Client: A phenylalanine sits on a strand at this site, with a tyrosine and a proline nearby. The target is glucosamine--fructose-6-phosphate aminotransferase from Pseudomonadota, possibly just one domain.

Target sequence: MLPLKQSLQDWQTEAFESSLKAELLALDPALLPLQKGVSCGGYVDGTNMQMTLLSTAATADRITAKVGVFFNEIIAGCSCGDDPMSEPAYCELCVLIDKQTGMASFSLC

Starting minibinder, 90 residues: NALLEEIIEILADRAEPVARRLRFDRRLVRDPRAFIRRLARRRRIRRLLRRLVAIFAGLSERERREFTRKHLVTFFEFIFGNVERRARHQ

Backbone model:
Amino acid sequence: MLPLKQSLQDWQTEAFESSLKAELLALDPALLPLQKGVSCGGYVDGTNMQMTLLSTAATADRITAKVGVFFNEIIAGCSCGDDPMSEPAYCELCVLIDKQTGMASFSLC
Amino acid sequence: NALLEEIIEILADRAEPVARRLRFDRRLVRDPRAFIRRLARRRRIRRLLRRLVAIFAGLSERERREFTRKHLVTFFEFIFGNVERRARHQ
């Protein structure tokens, strides 16, 4: 679980979307479950990763956000070429934020 | 299919305005609309677009406008960002 304090602070404000994207993009991509979202068994490449907020929901205790993630995977050995291939990939990230602590967990939707 | 072609046309229509906003070197992509249509013929890109079509098909008209503003424009920014980054890393 990882802190998303600015996102929690900005919940129900105009800034929530930008804060959430900024905090997620600041994380080491390896901390997000993006590896399960590759389509050709490649490595997640965090270069030029883009995110868009798809939806939110909340209970008294929790915020749930669905985030679309465009990223590159690096495919070694898949093409039989000399150079690794970089291919675009997409997955949807489910972010669950605890309203009391600001701690979040991540899963693929 | 009709929804896939609709999404490709939306991307093609957005190509020029987004390219201008990003201020990328136009020598990298001289015709952004034609670039998107060529890209959409690639098998892996079409596979990705089919995933986006599945989401799009399940949305109301209001939700589809937001999807266009968020997903398809973000996809386009992602693609042009990749072109720009590759050109800067020789």
């Amino acid at each position: 679980m990882l802190p998303l304090k600015q996102s929690l602070q900005d919940w129900q404000t105009e800034a929530f979307e930008s804060s959430l994207k900024a905090e997620l993009l600041a994380l080491d991509p390896a901390l997000l479950p993006l590896q399960k979202g590759v389509s050709c068994g490649g490595y997640v490449d965090g270069t030029n990763m883009q995110m868009t907020l798809l939806s939110t929901a909340a209970t008294a205790d929790r915020i749930t956000a669905k985030v679309g993630v465009f990223f590159n995977e690096i495919i070694a050995g898949c093409s039989c070429g000399d150079d690794p291939m970089s291919e675009p990939a997409y997955c949807e990230l489910c972010v669950l934020i605890d309203k009391q602590t600001g701690m979040a967990s991540f899963s693929l939707c | 299919n009709a929804l896939l072609e609709e999404i490709i046309e939306i991307l093609a229509d957005r190509a020029e305005p987004v390219a201008r906003r990003l201020r990328f070197d136009r020598r990298l992509v001289r015709d952004p609309r034609a670039f998107i249509r060529r890209l959409a013929r690639r098998r892996r890109i079409r596979r990705l677009l089919r995933r986006l079509v599945a989401i799009f098909a399940g949305l109301s008209e209001r939700e589809r406008r937001e999807f266009t503003r968020k997903h398809l424009v973000t996809f386009f920014e992602f693609i042009f960002g990749n072109v720009e980054r590759r050109a800067r890393h020789q």

Consultant: Every structure and binding effect here is computed, not measured. Each variant is built on the incumbent, the best design so far, and compared with it.

Client: What does H to T at binder position 71 do?

Consultant: It ranks higher and becomes the incumbent. On helix 4, histidine touches target T52, L54 and Y90, hydrogen bonding to Y90. Threonine meets target F70 instead, so a smaller side chain may fit these strands better.

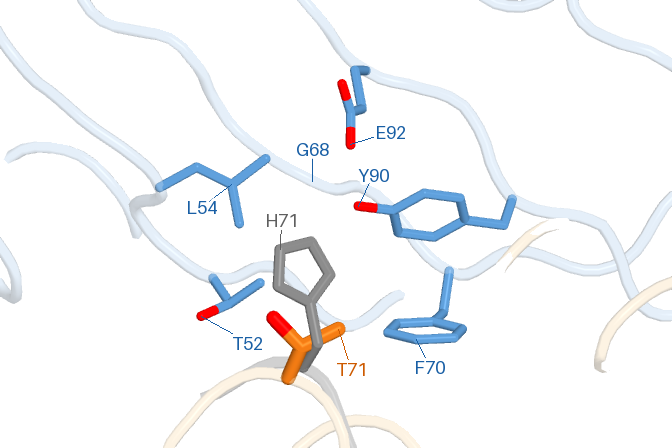
H (gray) to T (orange) at position 71, with target T52, L54, F70 and Y90 in blue. Only one of the repeated predictions is pictured each time, with dashes for its possible hydrogen bonds; some don't hold up in repeat predictions, and the text doesn't count them.

Client: And F to M at position 78 with R to A at position 86?

Consultant: The pair scores far below the incumbent, with no reliable binding pose. Binder F78 nestles among target Q50, F70, F71, N72 and P88, whereas binder R86 only grazes target S86. Losing the ring is the likelier cause, though neither substitution is isolated.

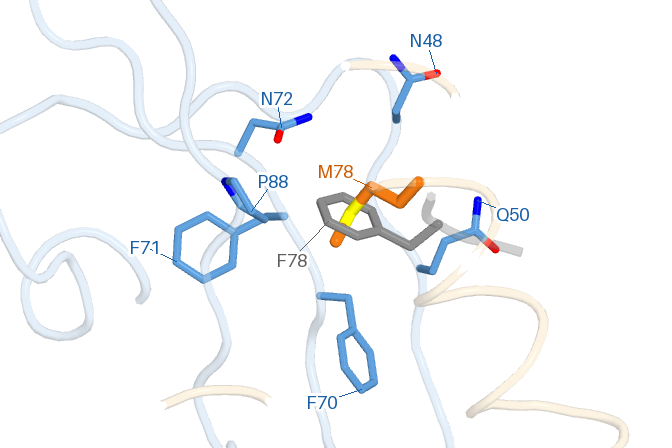
F to M at position 78, beside target Q50, F70, N72 and P88.

Client: What about I to R at position 55?

Consultant: Predicted affinity rises, and the substitution is kept. This helix 3 position trades a nonpolar contact with target Y90 for a salt bridge to target E92, despite the target's positive K66 nearby. Binder F67 also gains contact with target L54.

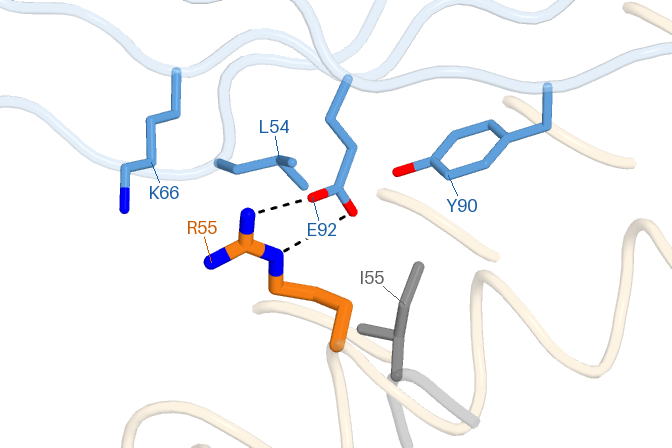
I to R at position 55, near target K66, Y90 and E92.

Client: How does T to F at position 74 fare?

Consultant: It ranks far lower. Threonine lies against target Q50, M51, T52 and F70, and with phenylalanine the binder cannot be placed confidently. There is probably no room for a ring.

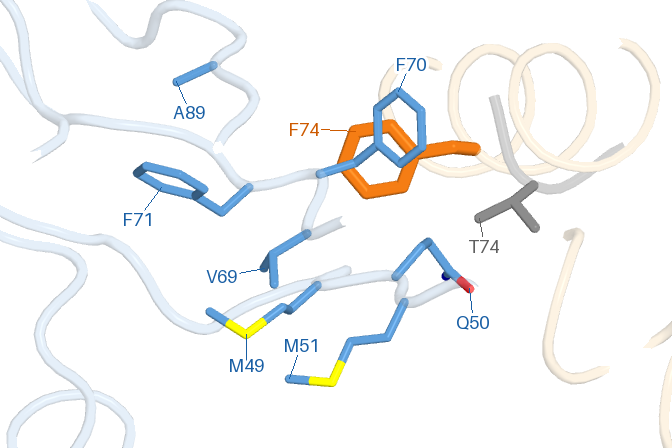
T to F at position 74, overlaid on the earlier pose, with target Q50, M51 and F70.

Client: R to N at position 47, together with F to M at position 75?

Consultant: Predicted affinity falls. Position 47 loses a faint contact with target S39, while methionine still reaches target F70. A flexible chain may cover that ring less well than phenylalanine does, but either substitution could be responsible.

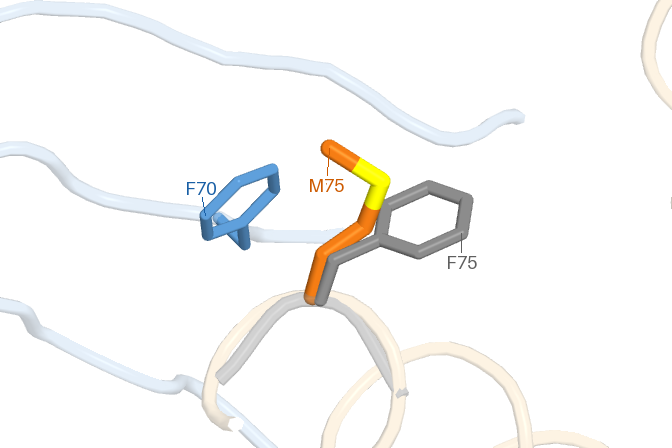
F to M at position 75, beside target F70.

Client: What of L to I at position 48 with K to N at position 70?

Consultant: Together they are predicted to be harmless, and the incumbent stays. Isoleucine keeps target F70, A89 and Y90 and adds P88. Asparagine gives up lysine's salt bridge to target E17 and its hydrogen bond to the target L53 backbone. Gains and losses may cancel, or both may be small.

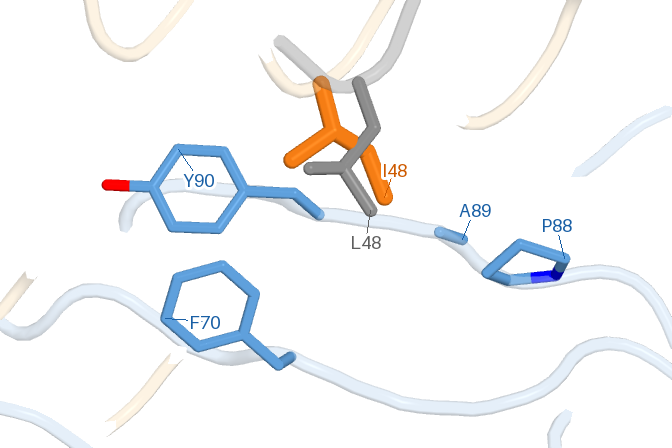
L to I at position 48, with target F70, P88, A89 and Y90.

Client: And L to M at position 52?

Consultant: That is predicted to be harmful. Leucine rests on target F70 and Y90, while methionine holds no stable contact, and binder T71 also loses target F70. Leucine's branched shape seems to suit this aromatic surface.

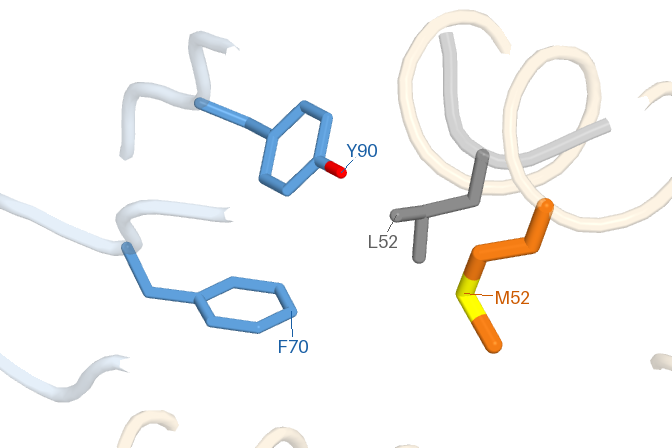
L to M at position 52, near target F70 and Y90.

Client: R to I at position 51?

Consultant: It ranks about level and is not kept. Isoleucine still leans on target Y90 but cannot hydrogen bond to its backbone as arginine does, which suggests that bond is dispensable.

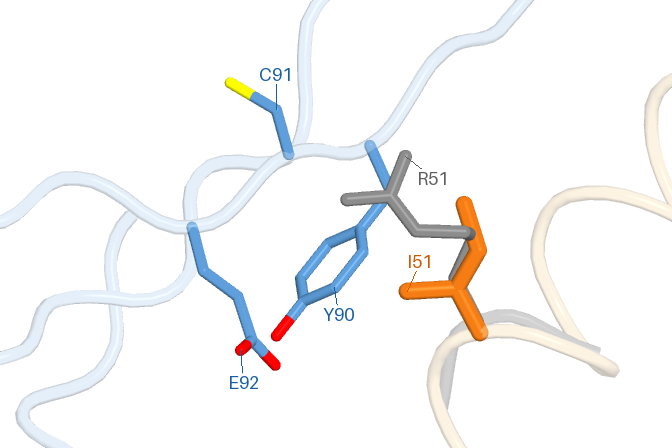
R to I at position 51, beside target Y90, C91 and E92.

Client: What happens with I to L at position 36?

Consultant: Predicted affinity falls sharply. Neither residue, on helix 2, steadily touches the target, yet binder T74 loses target M51 and binder E77 loses target Q50. Direct contacts do not explain this; the binder's internal packing may shift.

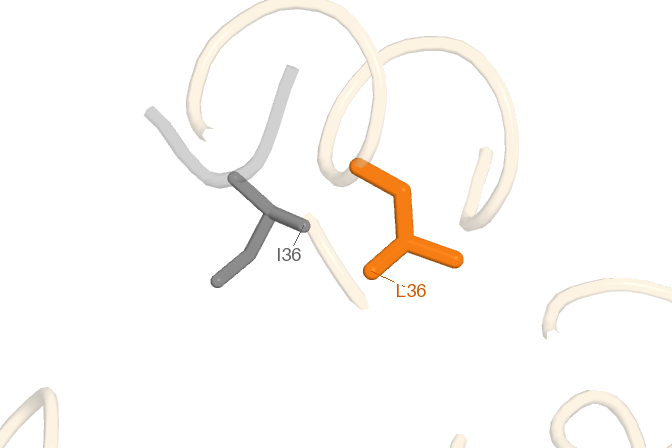
I to L at position 36, with no target residue close enough to draw.

Client: How about F to W at position 78?

Consultant: It scores alongside the incumbent, which stays. Tryptophan keeps most of phenylalanine's contacts and hydrogen bonds to the backbone of target F71. This spot appears to accept a larger ring.

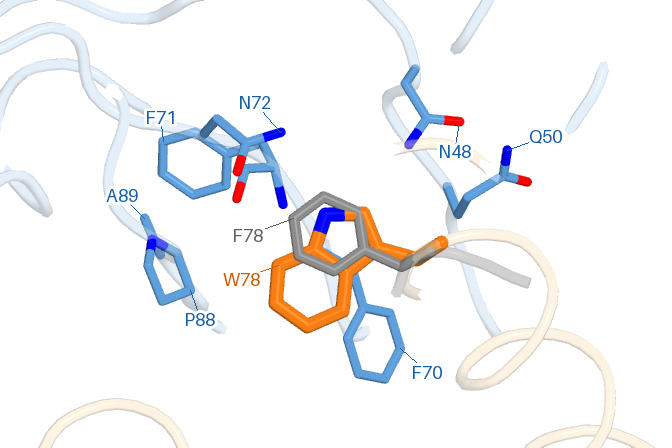
F to W at position 78, among target Q50, F70, F71 and P88.

Client: And E to P at position 77?

Consultant: This variant ranks much lower. Glutamate lies against target Q50, which proline hardly reaches, and the salt bridges from binder R44 and K70 to target E73 and E17 disappear. Proline lacks a backbone amide hydrogen and may distort helix 4.

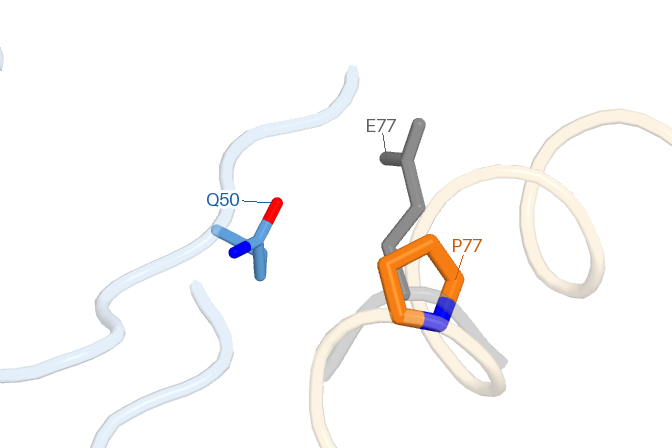
E to P at position 77, near target Q50.

Client: R to K at position 44?

Consultant: It scores below the incumbent. Lysine retains the salt bridge to target E73 and the contact with E87, and adds target P88, so the contacts leave the drop unexplained.

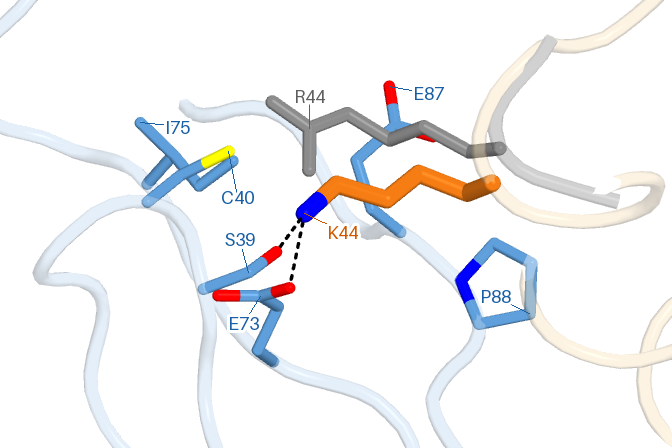
R to K at position 44, with target E73, E87 and P88.

Client: What about R to W at position 51 plus K to Y at position 70?

Consultant: The combination is predicted to be very harmful. Tryptophan touches target Y90 and E92 without arginine's backbone bond, and tyrosine forfeits the salt bridge to target E17. Binder L48 and L52 both lose target F70, so the added bulk may unseat helix 3.

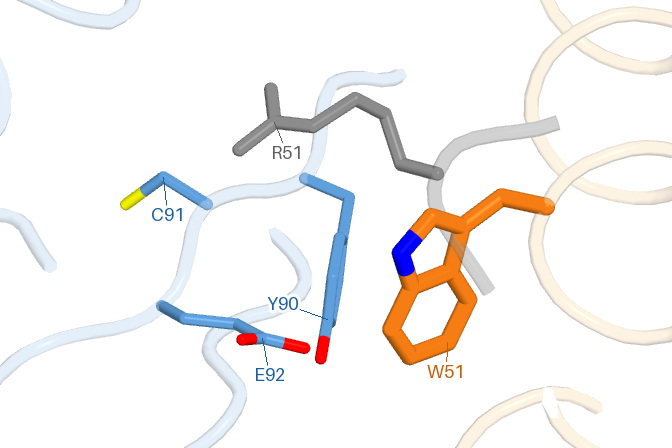
R to W at position 51, beside target Y90, C91 and E92.

Client: E to D at both positions 9 and 77?

Consultant: Predicted affinity falls steeply. Position 9, on helix 1, has no lasting target contact either way, while the shorter D77 only brushes target N48 and Q50. Aspartate favors helices less than glutamate, which could matter at either position.

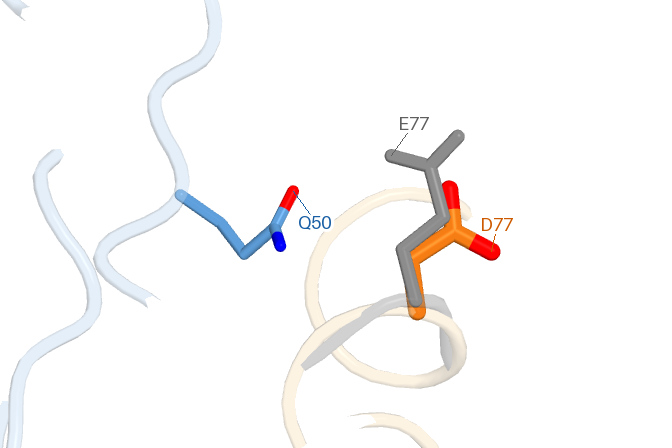
E to D at position 77, near target Q50.

Client: And I to F at position 45 with F to Y at position 78?

Consultant: The ranking is about unchanged, so neither is kept. Tyrosine preserves the ring contacts and adds hydrogen bonds to target N72 and the F71 backbone. Binder F45 only skims target P88, where isoleucine sits firmly. The effects could offset each other.

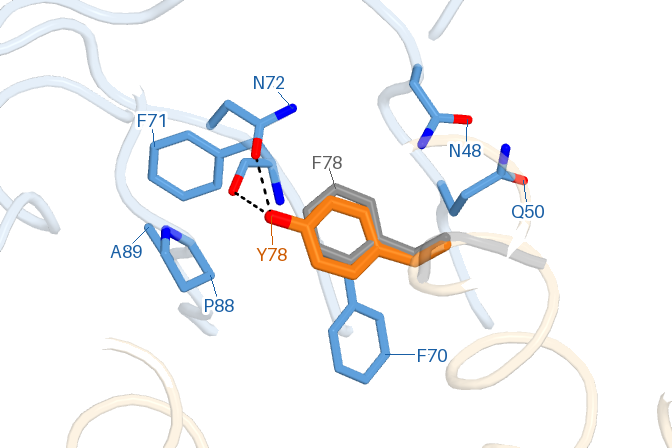
F to Y at position 78, among target F70, F71, N72 and P88.

Client: What does R to E at position 55 do?

Consultant: It is predicted to be harmless, and arginine stays. Glutamate pairs with target K66 and sits near the like-charged E92, mirroring arginine's arrangement. With both charges on offer, the target apparently accepts either sign.

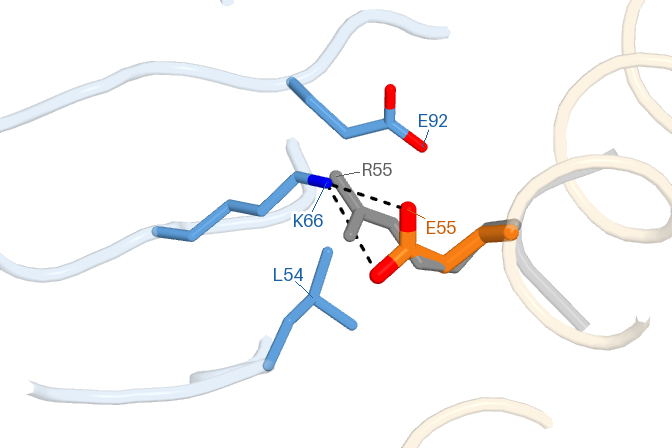
R to E at position 55, with target L54, K66 and E92.

Client: L to R at position 52?

Consultant: It ranks far below the incumbent. Leucine covers target F70 and Y90, and with arginine no trustworthy pose emerges. Burying a long, charged side chain there is probably costly.

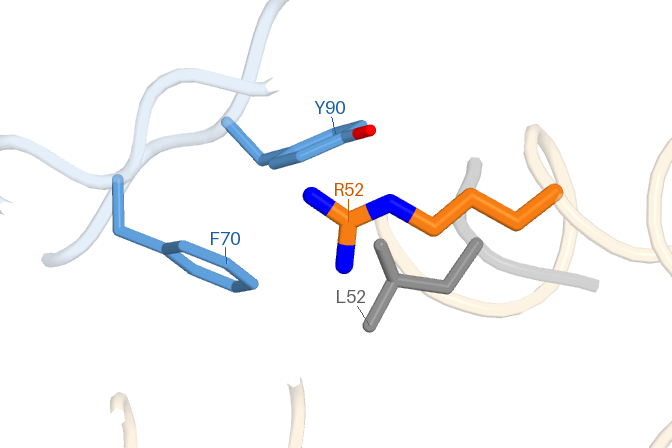
L to R at position 52, overlaid on the earlier pose, with target F70 and Y90.

Client: How about L to I at position 48 with F to L at position 76?

Consultant: The pair is predicted to be helpful, and both are carried forward. Isoleucine again adds target P88, and binder T71 hydrogen bonds to target T52. Position 76 has no steady target contact before or after, so any effect is presumably indirect. Neither substitution appears alone, so the credit cannot be assigned.

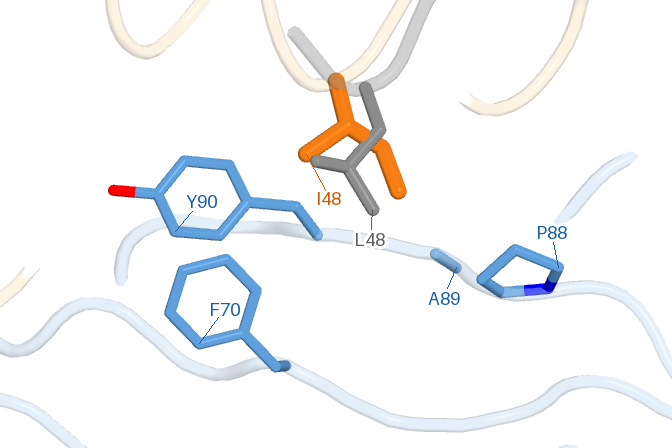
L to I at position 48, against target F70, P88, A89 and Y90.

Client: And K to H at position 70?

Consultant: Predicted affinity holds about steady, and lysine stays. Histidine drops the salt bridge to target E17 and merely grazes target T52, suggesting that the bridge contributes little.

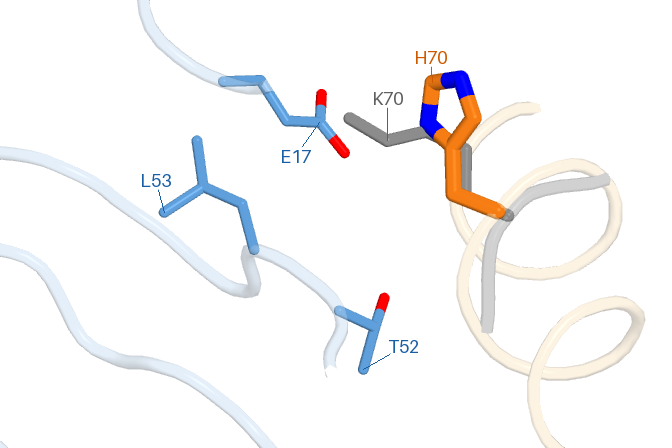
K to H at position 70, near target E17, T52 and L53.

Client: Which design is best overall?

Consultant: The one carrying I48, R55, T71 and L76. It ranks far above the start, with a confidently predicted interface.

Its sequence: NALLEEIIEILADRAEPVARRLRFDRRLVRDPRAFIRRLARRRRIRRILRRLVARFAGLSERERREFTRKTLVTFLEFIFGNVERRARHQ

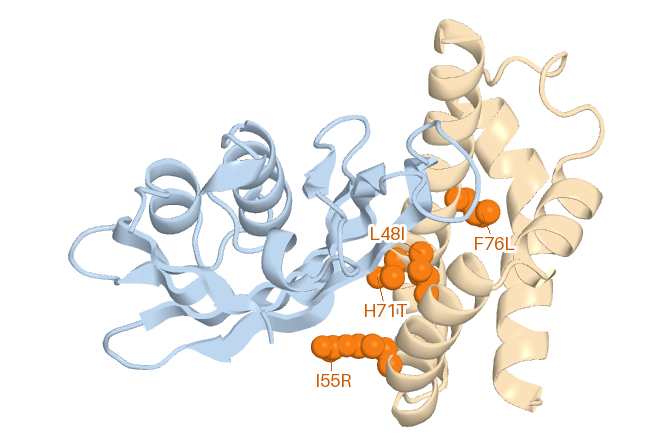
The final complex, with the target pale blue, the binder pale orange and side chains that differ from the start as orange spheres.

Client: What does this target want from a binder?

Consultant: The predictions favor close nonpolar cover of target F70, P88 and Y90. The binder supplies it with branched side chains at 48 and 52, phenylalanine at 75, and an aromatic ring at 78, where F, W and apparently Y all serve. Small threonines suit 71 and 74.

Around that patch, they favor arginine over lysine at binder 44, facing target E73, and either charge at 55, near target K66 and E92. Binder positions 51 and 70 tolerate some change, though large rings at both together rank poorly. They argue against bulk at 74, methionine or arginine at 52, and proline or possibly aspartate at 77. They also favor keeping binder I36, even though it lies away from the interface.